How does a binder hold on to a surface that is both oily and acidic? This site on acyl carrier protein from Pseudomonadota sets methionine, valine and leucine side chains among aspartates and glutamates, so a partner has to cover the hydrocarbon while accommodating the charges. Our binder is a nanobody, with residues numbered sequentially along each chain. Every structure and outcome here is a computed prediction, and none comes from an assay.

The target: MTDTTARVEAAIRAALGTIKPASADIDGDADLALVAGLDSVEVMDLVMEIEDRLDVSIPVESLAEASTVNQLRTGICRLIDGGAPAGPA

The starting nanobody: EVQLVESGGGLVQAGGSLRLFCAASGFAVSTSDIAWLRQAPGKRREWVALINSGGTPHYADSVKDRFTISRDNAKNTVSLQMNSLKPEDTAIYFCARISGLFRFLWGQGTQVTVSS

Here is the predicted structure of the unmutated complex.
Amino acid sequence: MTDTTARVEAAIRAALGTIKPASADIDGDADLALVAGLDSVEVMDLVMEIEDRLDVSIPVESLAEASTVNQLRTGICRLIDGGAPAGPA
Amino acid sequence: EVQLVESGGGLVQAGGSLRLFCAASGFAVSTSDIAWLRQAPGKRREWVALINSGGTPHYADSVKDRFTISRDNAKNTVSLQMNSLKPEDTAIYFCARISGLFRFLWGQGTQVTVSS
Repeated sequence: MTDTTARVEAAIRAALGTIKPASADIDGDADLALVAGLDSVEVMDLVMEIEDRLDVSIPVESLAEASTVNQLRTGICRLIDGGAPAGPA
Repeated sequence: EVQLVESGGGLVQAGGSLRLFCAASGFAVSTSDIAWLRQAPGKRREWVALINSGGTPHYADSVKDRFTISRDNAKNTVSLQMNSLKPEDTAIYFCARISGLFRFLWGQGTQVTVSS
């Protein structure tokens, strides 16, 4: 697995651990809203924490379809890999 | 059509005050969490204040005690009162509707410039 994928996964989980400690080990395919119970402040804090750990800017609208750790990782990896455009979908 | 339009930005001296307005159409502001975010030149967009659907305000530490978010359900607006403004508050200010985990609807933004 690429170093970027592992780094992004670790950043997401560390950020979850800071914001919602009980959810740090949440299943990568679990629905974050339903299982972690994040409110809007926590979501904004989560994104900012991930940005700080990875030193990137995340346009949150680019994550609008993400609802799991695995989906977040995939979306953020695309941003880091030079912003390759998402395929038609 | 669902839309947010910001207004009230401008140039103000440090220590001054400014009030921003966010006008919503296509939905009632009372049914959503509404946030103000800002983006300074060369910086990432950051949230500054949020009012949840129940009317509870929240603030980032950098603006706490200086900014006040409020909602007017009759006019379908959310406003941000900004006092004791500093040059570092200079940014484009956006209001956003948050209707899901990462489902954000943004306005076009209004420029706030704080001169020393």

Each design edits the template, meaning the best nanobody so far. Edited positions always belong to the nanobody.

## Design 1

We begin with D33->T and I98->L. In CDR1, D33 hydrogen-bonds to target S40, while I98 in CDR3 rests against target S40 and M44. With these edits, predicted binding weakens sharply. No reliable pose emerges. Threonine may be a poor substitute for the carboxylate, or leucine's different branching may fit badly.

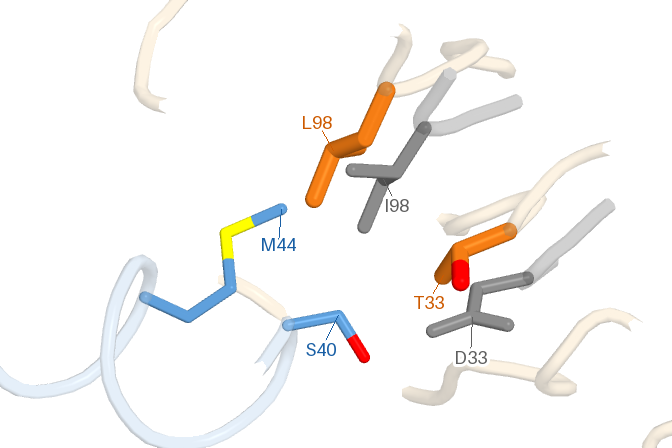
D33->T and I98->L near target S40 and M44, with old side chains gray, new ones orange and target residues blue. These views use one predicted model apiece and draw its polar contacts as dashes; only those that persist from model to model count as bonds in the text.

## Design 2

Next come L101->F and F102->A in CDR3. L101 touches target L32, A33, L38, V43 and S67; F102 touches target V43, V47, L63, A66 and L72. For this binder, the modelled association is disfavored relative to the template. The pose is uncertain, but alanine plausibly leaves a hydrophobic patch uncovered.

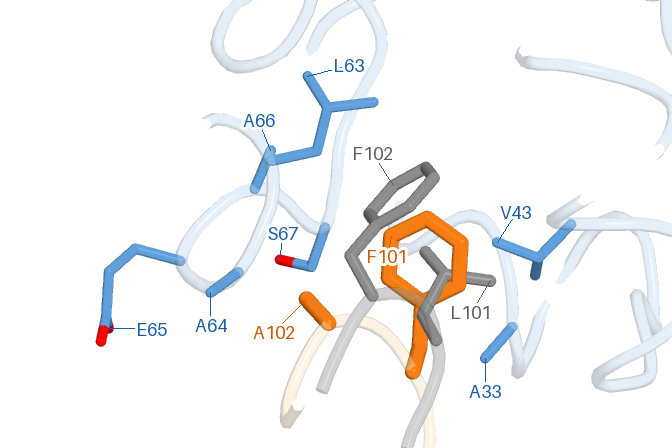
L101->F and F102->A near target A33, V43, L63 and A66.

## Design 3

Consider L101->I with F104->W, whose original ring lies against target M44 and V60. Predicted affinity is raised, and this becomes the template. W104 keeps those partners and adds target V43, while I101 retains only target L32, A33 and L38. The larger indole probably covers more hydrophobic surface, though the edits are not tested separately.

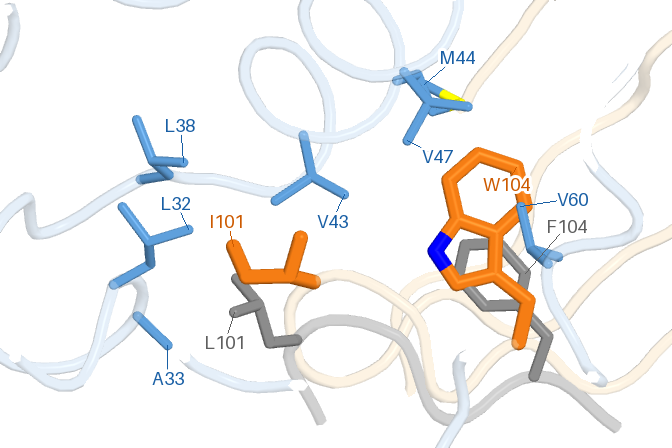
L101->I and F104->W near target L32, L38, V43, M44 and V60.

## Design 4

In CDR1, we have D33->Q and A35->W. D33 supplies the hydrogen bond to target S40, and A35's methyl meets target M44. Relative to the template, computed binding deteriorates badly. The model cannot settle on a pose. An indole may crowd the methionine, and glutamine changes both charge and reach.

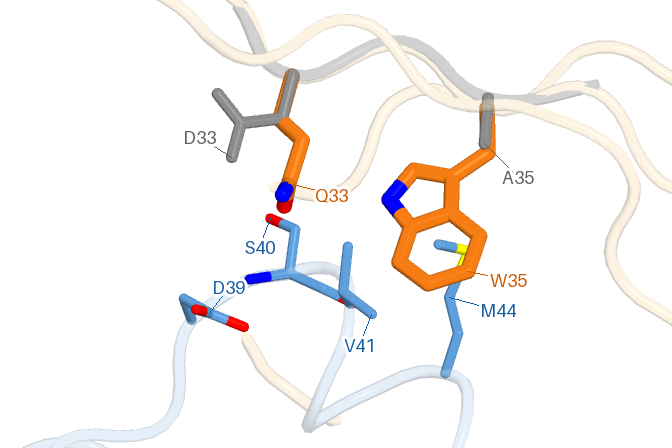
D33->Q and A35->W laid onto the template's pose, near target S40, V41 and M44.

## Design 5

Now A35->L joins L50->E. Both original residues touch target M44, and L50, in CDR2, also meets target S40. The predicted outcome is a strongly destabilized complex. Without a dependable pose, we can only suspect crowding at 35 or the cost of burying a carboxylate against methionine.

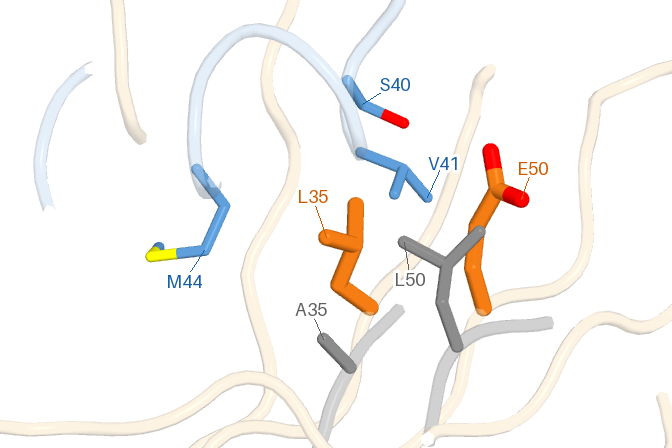
A35->L and L50->E near target S40, V41 and M44.

## Design 6

Here A35->L, beside target M44, accompanies G100->E, at a CDR3 glycine that just grazes target V43. With this pair, predicted binding weakens greatly. The placement is unresolved. Leucine may be too bulky, or the acidic target may repel the glutamate.

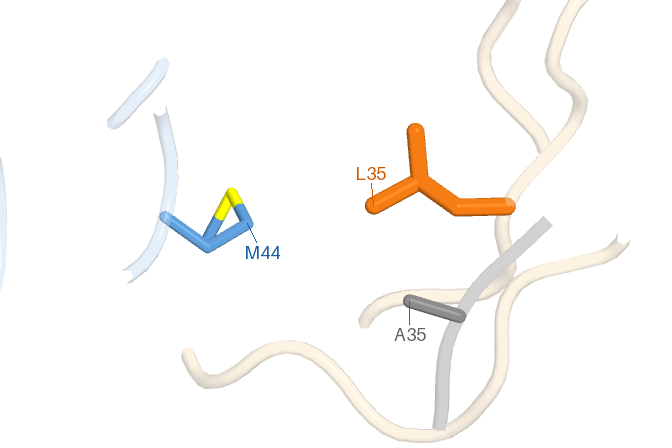
A35->L beside target M44.

## Design 7

Take G100->E with I101->L. The glycine skims target V43, and the isoleucine contacts target L32, A33 and L38. The modelled association is favored over the template, so both edits carry forward.

E100 finds no steady partner, and L101 trades target L38 for S67. Nanobody R103 gains a salt bridge to target E65, and nanobody F102 regains contact with target V43, suggesting that the loop settles differently. Since E100 is tolerated here, suspicion for design 6 shifts toward L35.

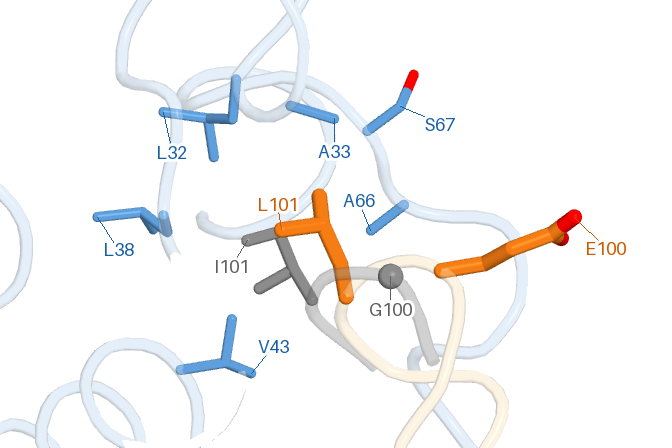
G100->E and I101->L near target L32, A33, V43 and S67.

## Design 8

Consider A28->T, at a CDR1 position with no steady target contact, together with A35->L beside target M44. Predicted affinity is much lowered. T28 stays out of contact and L35 still meets the methionine, but nanobody R103 loses its salt bridge and nanobody W104 loses a contact with target V47. The extra bulk at 35 may be shifting the binder.

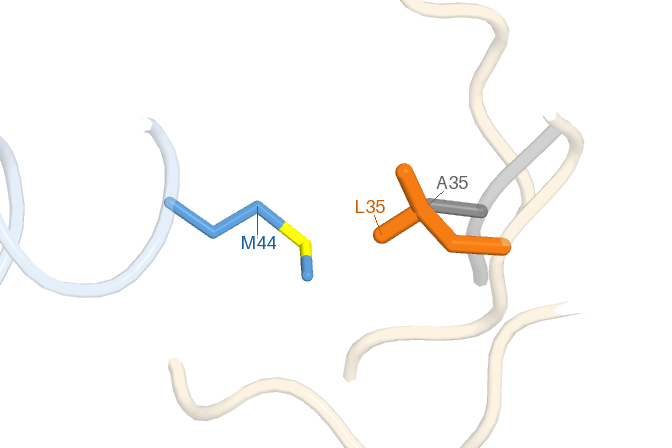
A35->L next to target M44.

## Design 9

A35->G removes the methyl facing target M44, and F102->N replaces a ring touching target V43, V47, V60, L63 and L72. Computed binding deteriorates severely. No trustworthy pose is found. Both edits remove hydrophobic surface, and asparagine's amide would probably find few partners among those side chains.

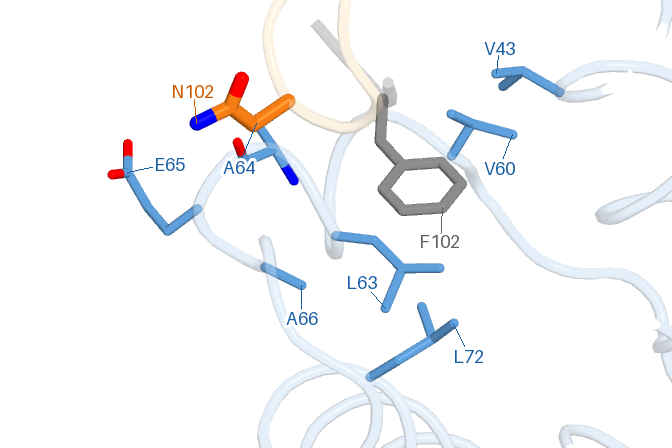
F102->N laid onto the template's pose, near target V43, V60, L63 and L72.

## Design 10

We turn to L50->F and I98->Q, where both original residues lean on target S40 and M44. The pair is predicted to destabilize the complex substantially. The geometry is undetermined, so a crowding ring and a buried amide both remain possible explanations.

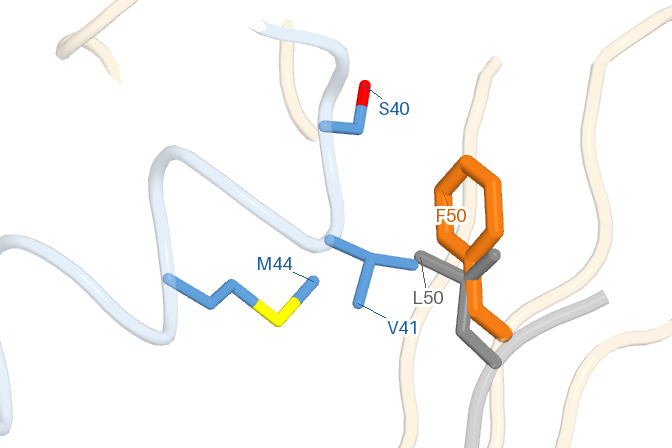
L50->F near target S40, V41 and M44.

## Design 11

D33->L replaces the hydrogen-bond partner of target S40, while I98->L reshapes a contact with target S40 and M44. With these edits, modelled binding weakens drastically. There is no clear pose. Leucine's side chain cannot hydrogen-bond, but I98->L, shared with design 1, could also be responsible.

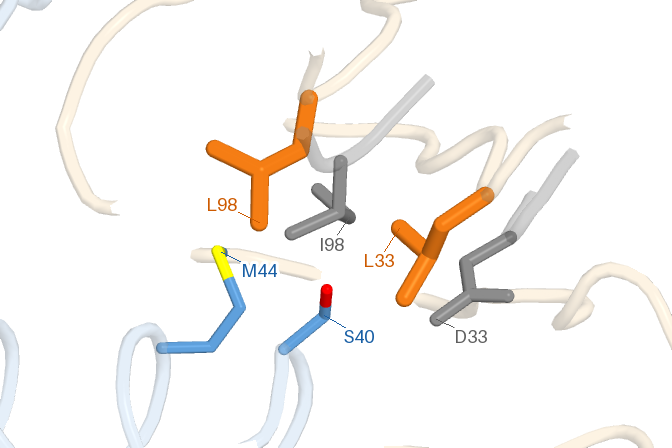
D33->L and I98->L near target S40 and M44.

## Design 12

Back in CDR3, we have L101->I and F102->S. The leucine touches target L32, A33 and S67, and the ring covers the patch around target V60 and L63. The predicted association is disfavored relative to the template. I101 now meets only target L72, S102 only target A66, and nanobody R103's salt bridge disappears. Serine is probably too small and polar for this patch.

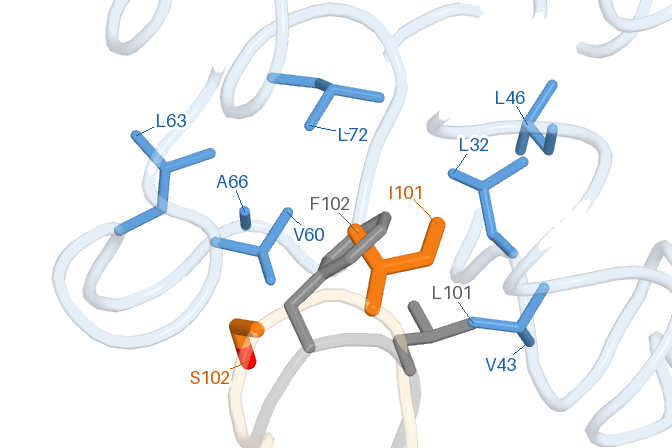
L101->I and F102->S near target L32, V60, L63, A66 and L72.

## Design 13

Consider L101->F and F102->L, exchanging the leucine near target L32 and the ring near target L63. Predicted affinity is raised, giving us a new template.

F101 spans target L32, V43, L46, A66, S67 and L72, while L102 keeps target V60 and L63. The ring at 101 seems to take over part of its neighbor's territory. Design 2 also carries F101, so leucine may supply coverage that alanine cannot, although the templates differ too.

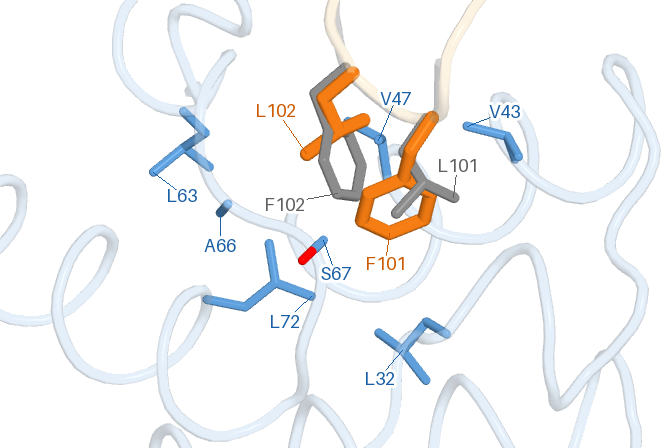
L101->F and F102->L near target L32, V43, L63 and L72.

## Design 14

P57->L changes a CDR2 residue with no steady target contact, and F101->I replaces the ring spanning target L32 to L72. Computed binding deteriorates steeply. L57 makes no lasting contact, I101 keeps only target L32 and L46, and the salt bridge to target E65 is lost. Isoleucine, acceptable beside F102 in design 3, may be too small beside L102. Losing proline could also alter CDR2.

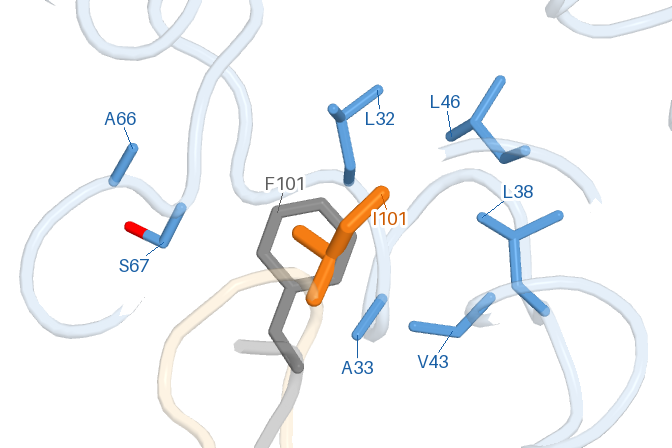
F101->I near target L32, V43, L46 and S67.

## Design 15

Now A35->L, facing target M44, is paired with F101->I, at the ring near target V43 and L72. The predicted outcome is a greatly destabilized complex. No convincing pose appears. Crowding at 35 and lost coverage at 101 may both contribute.

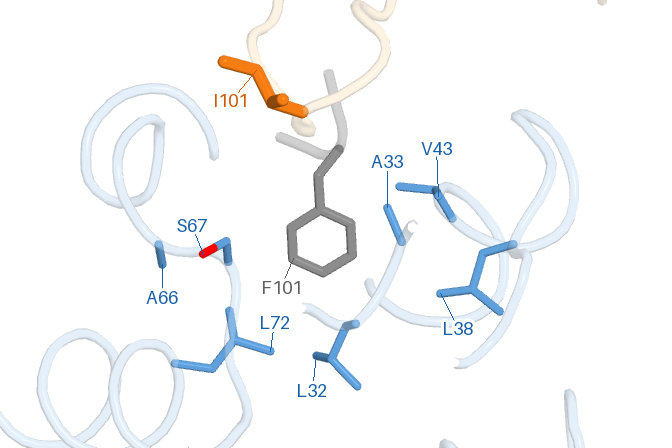
F101->I laid onto the template's pose, near target L32, V43 and L72.

## Design 16

Here A35->L, again at target M44, comes with L102->N, where leucine covers target V60 and L63. With these edits, predicted binding weakens heavily. The pose is again uncertain. An amide likely suits this patch poorly, but L35 confounds the comparison.

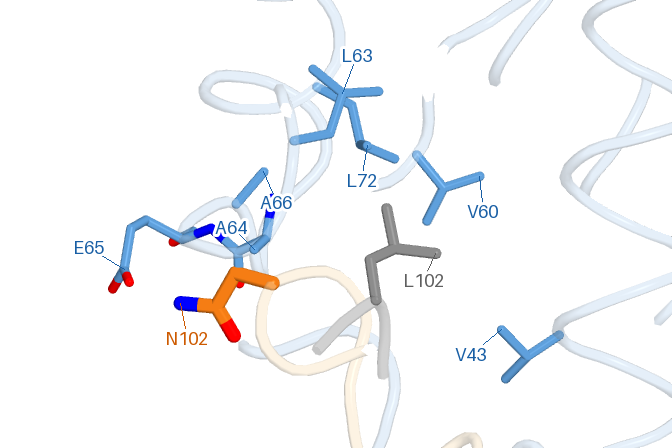
L102->N laid onto the template's pose, near target V60, L63 and L72.

## What the target wants

The best overall is design 13, carrying G100->E, L101->F, F102->L and F104->W. It is predicted to bind far better than the start, with moderate confidence in its interface.

Its sequence: EVQLVESGGGLVQAGGSLRLFCAASGFAVSTSDIAWLRQAPGKRREWVALINSGGTPHYADSVKDRFTISRDNAKNTVSLQMNSLKPEDTAIYFCARISEFLRWLWGQGTQVTVSS

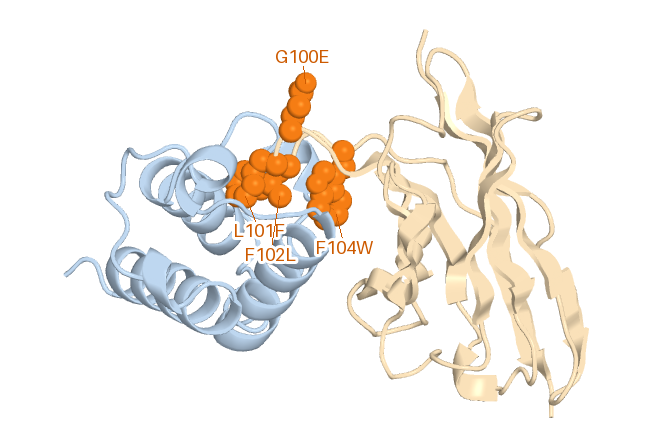
The final complex, with the target pale blue, the nanobody pale orange and changed side chains as orange spheres.

The predictions favor a hydrophobic CDR3: phenylalanine at 101 reaching target L32, V43 and L72, leucine at 102 covering target V60 and L63, and tryptophan at 104 across target V43, M44 and V47. Around target S40 and M44, they favor keeping the nanobody's D33 for its hydrogen bond, A35 for its small size, and L50 and I98 for aliphatic contact.

Polar contacts complete the modelled interface. Nanobody R44 pairs with target D52 and D55, and R103 with target E65, while nanobody W47 lies against target M44 and hydrogen-bonds to target D45. None of these is edited, so their importance is inferred from the structure.

Because edits come in pairs, individual effects remain uncertain. Still, the predictions argue against bulk at 35, tiny or polar side chains at 102, and giving up the ring at 101 once 102 is leucine.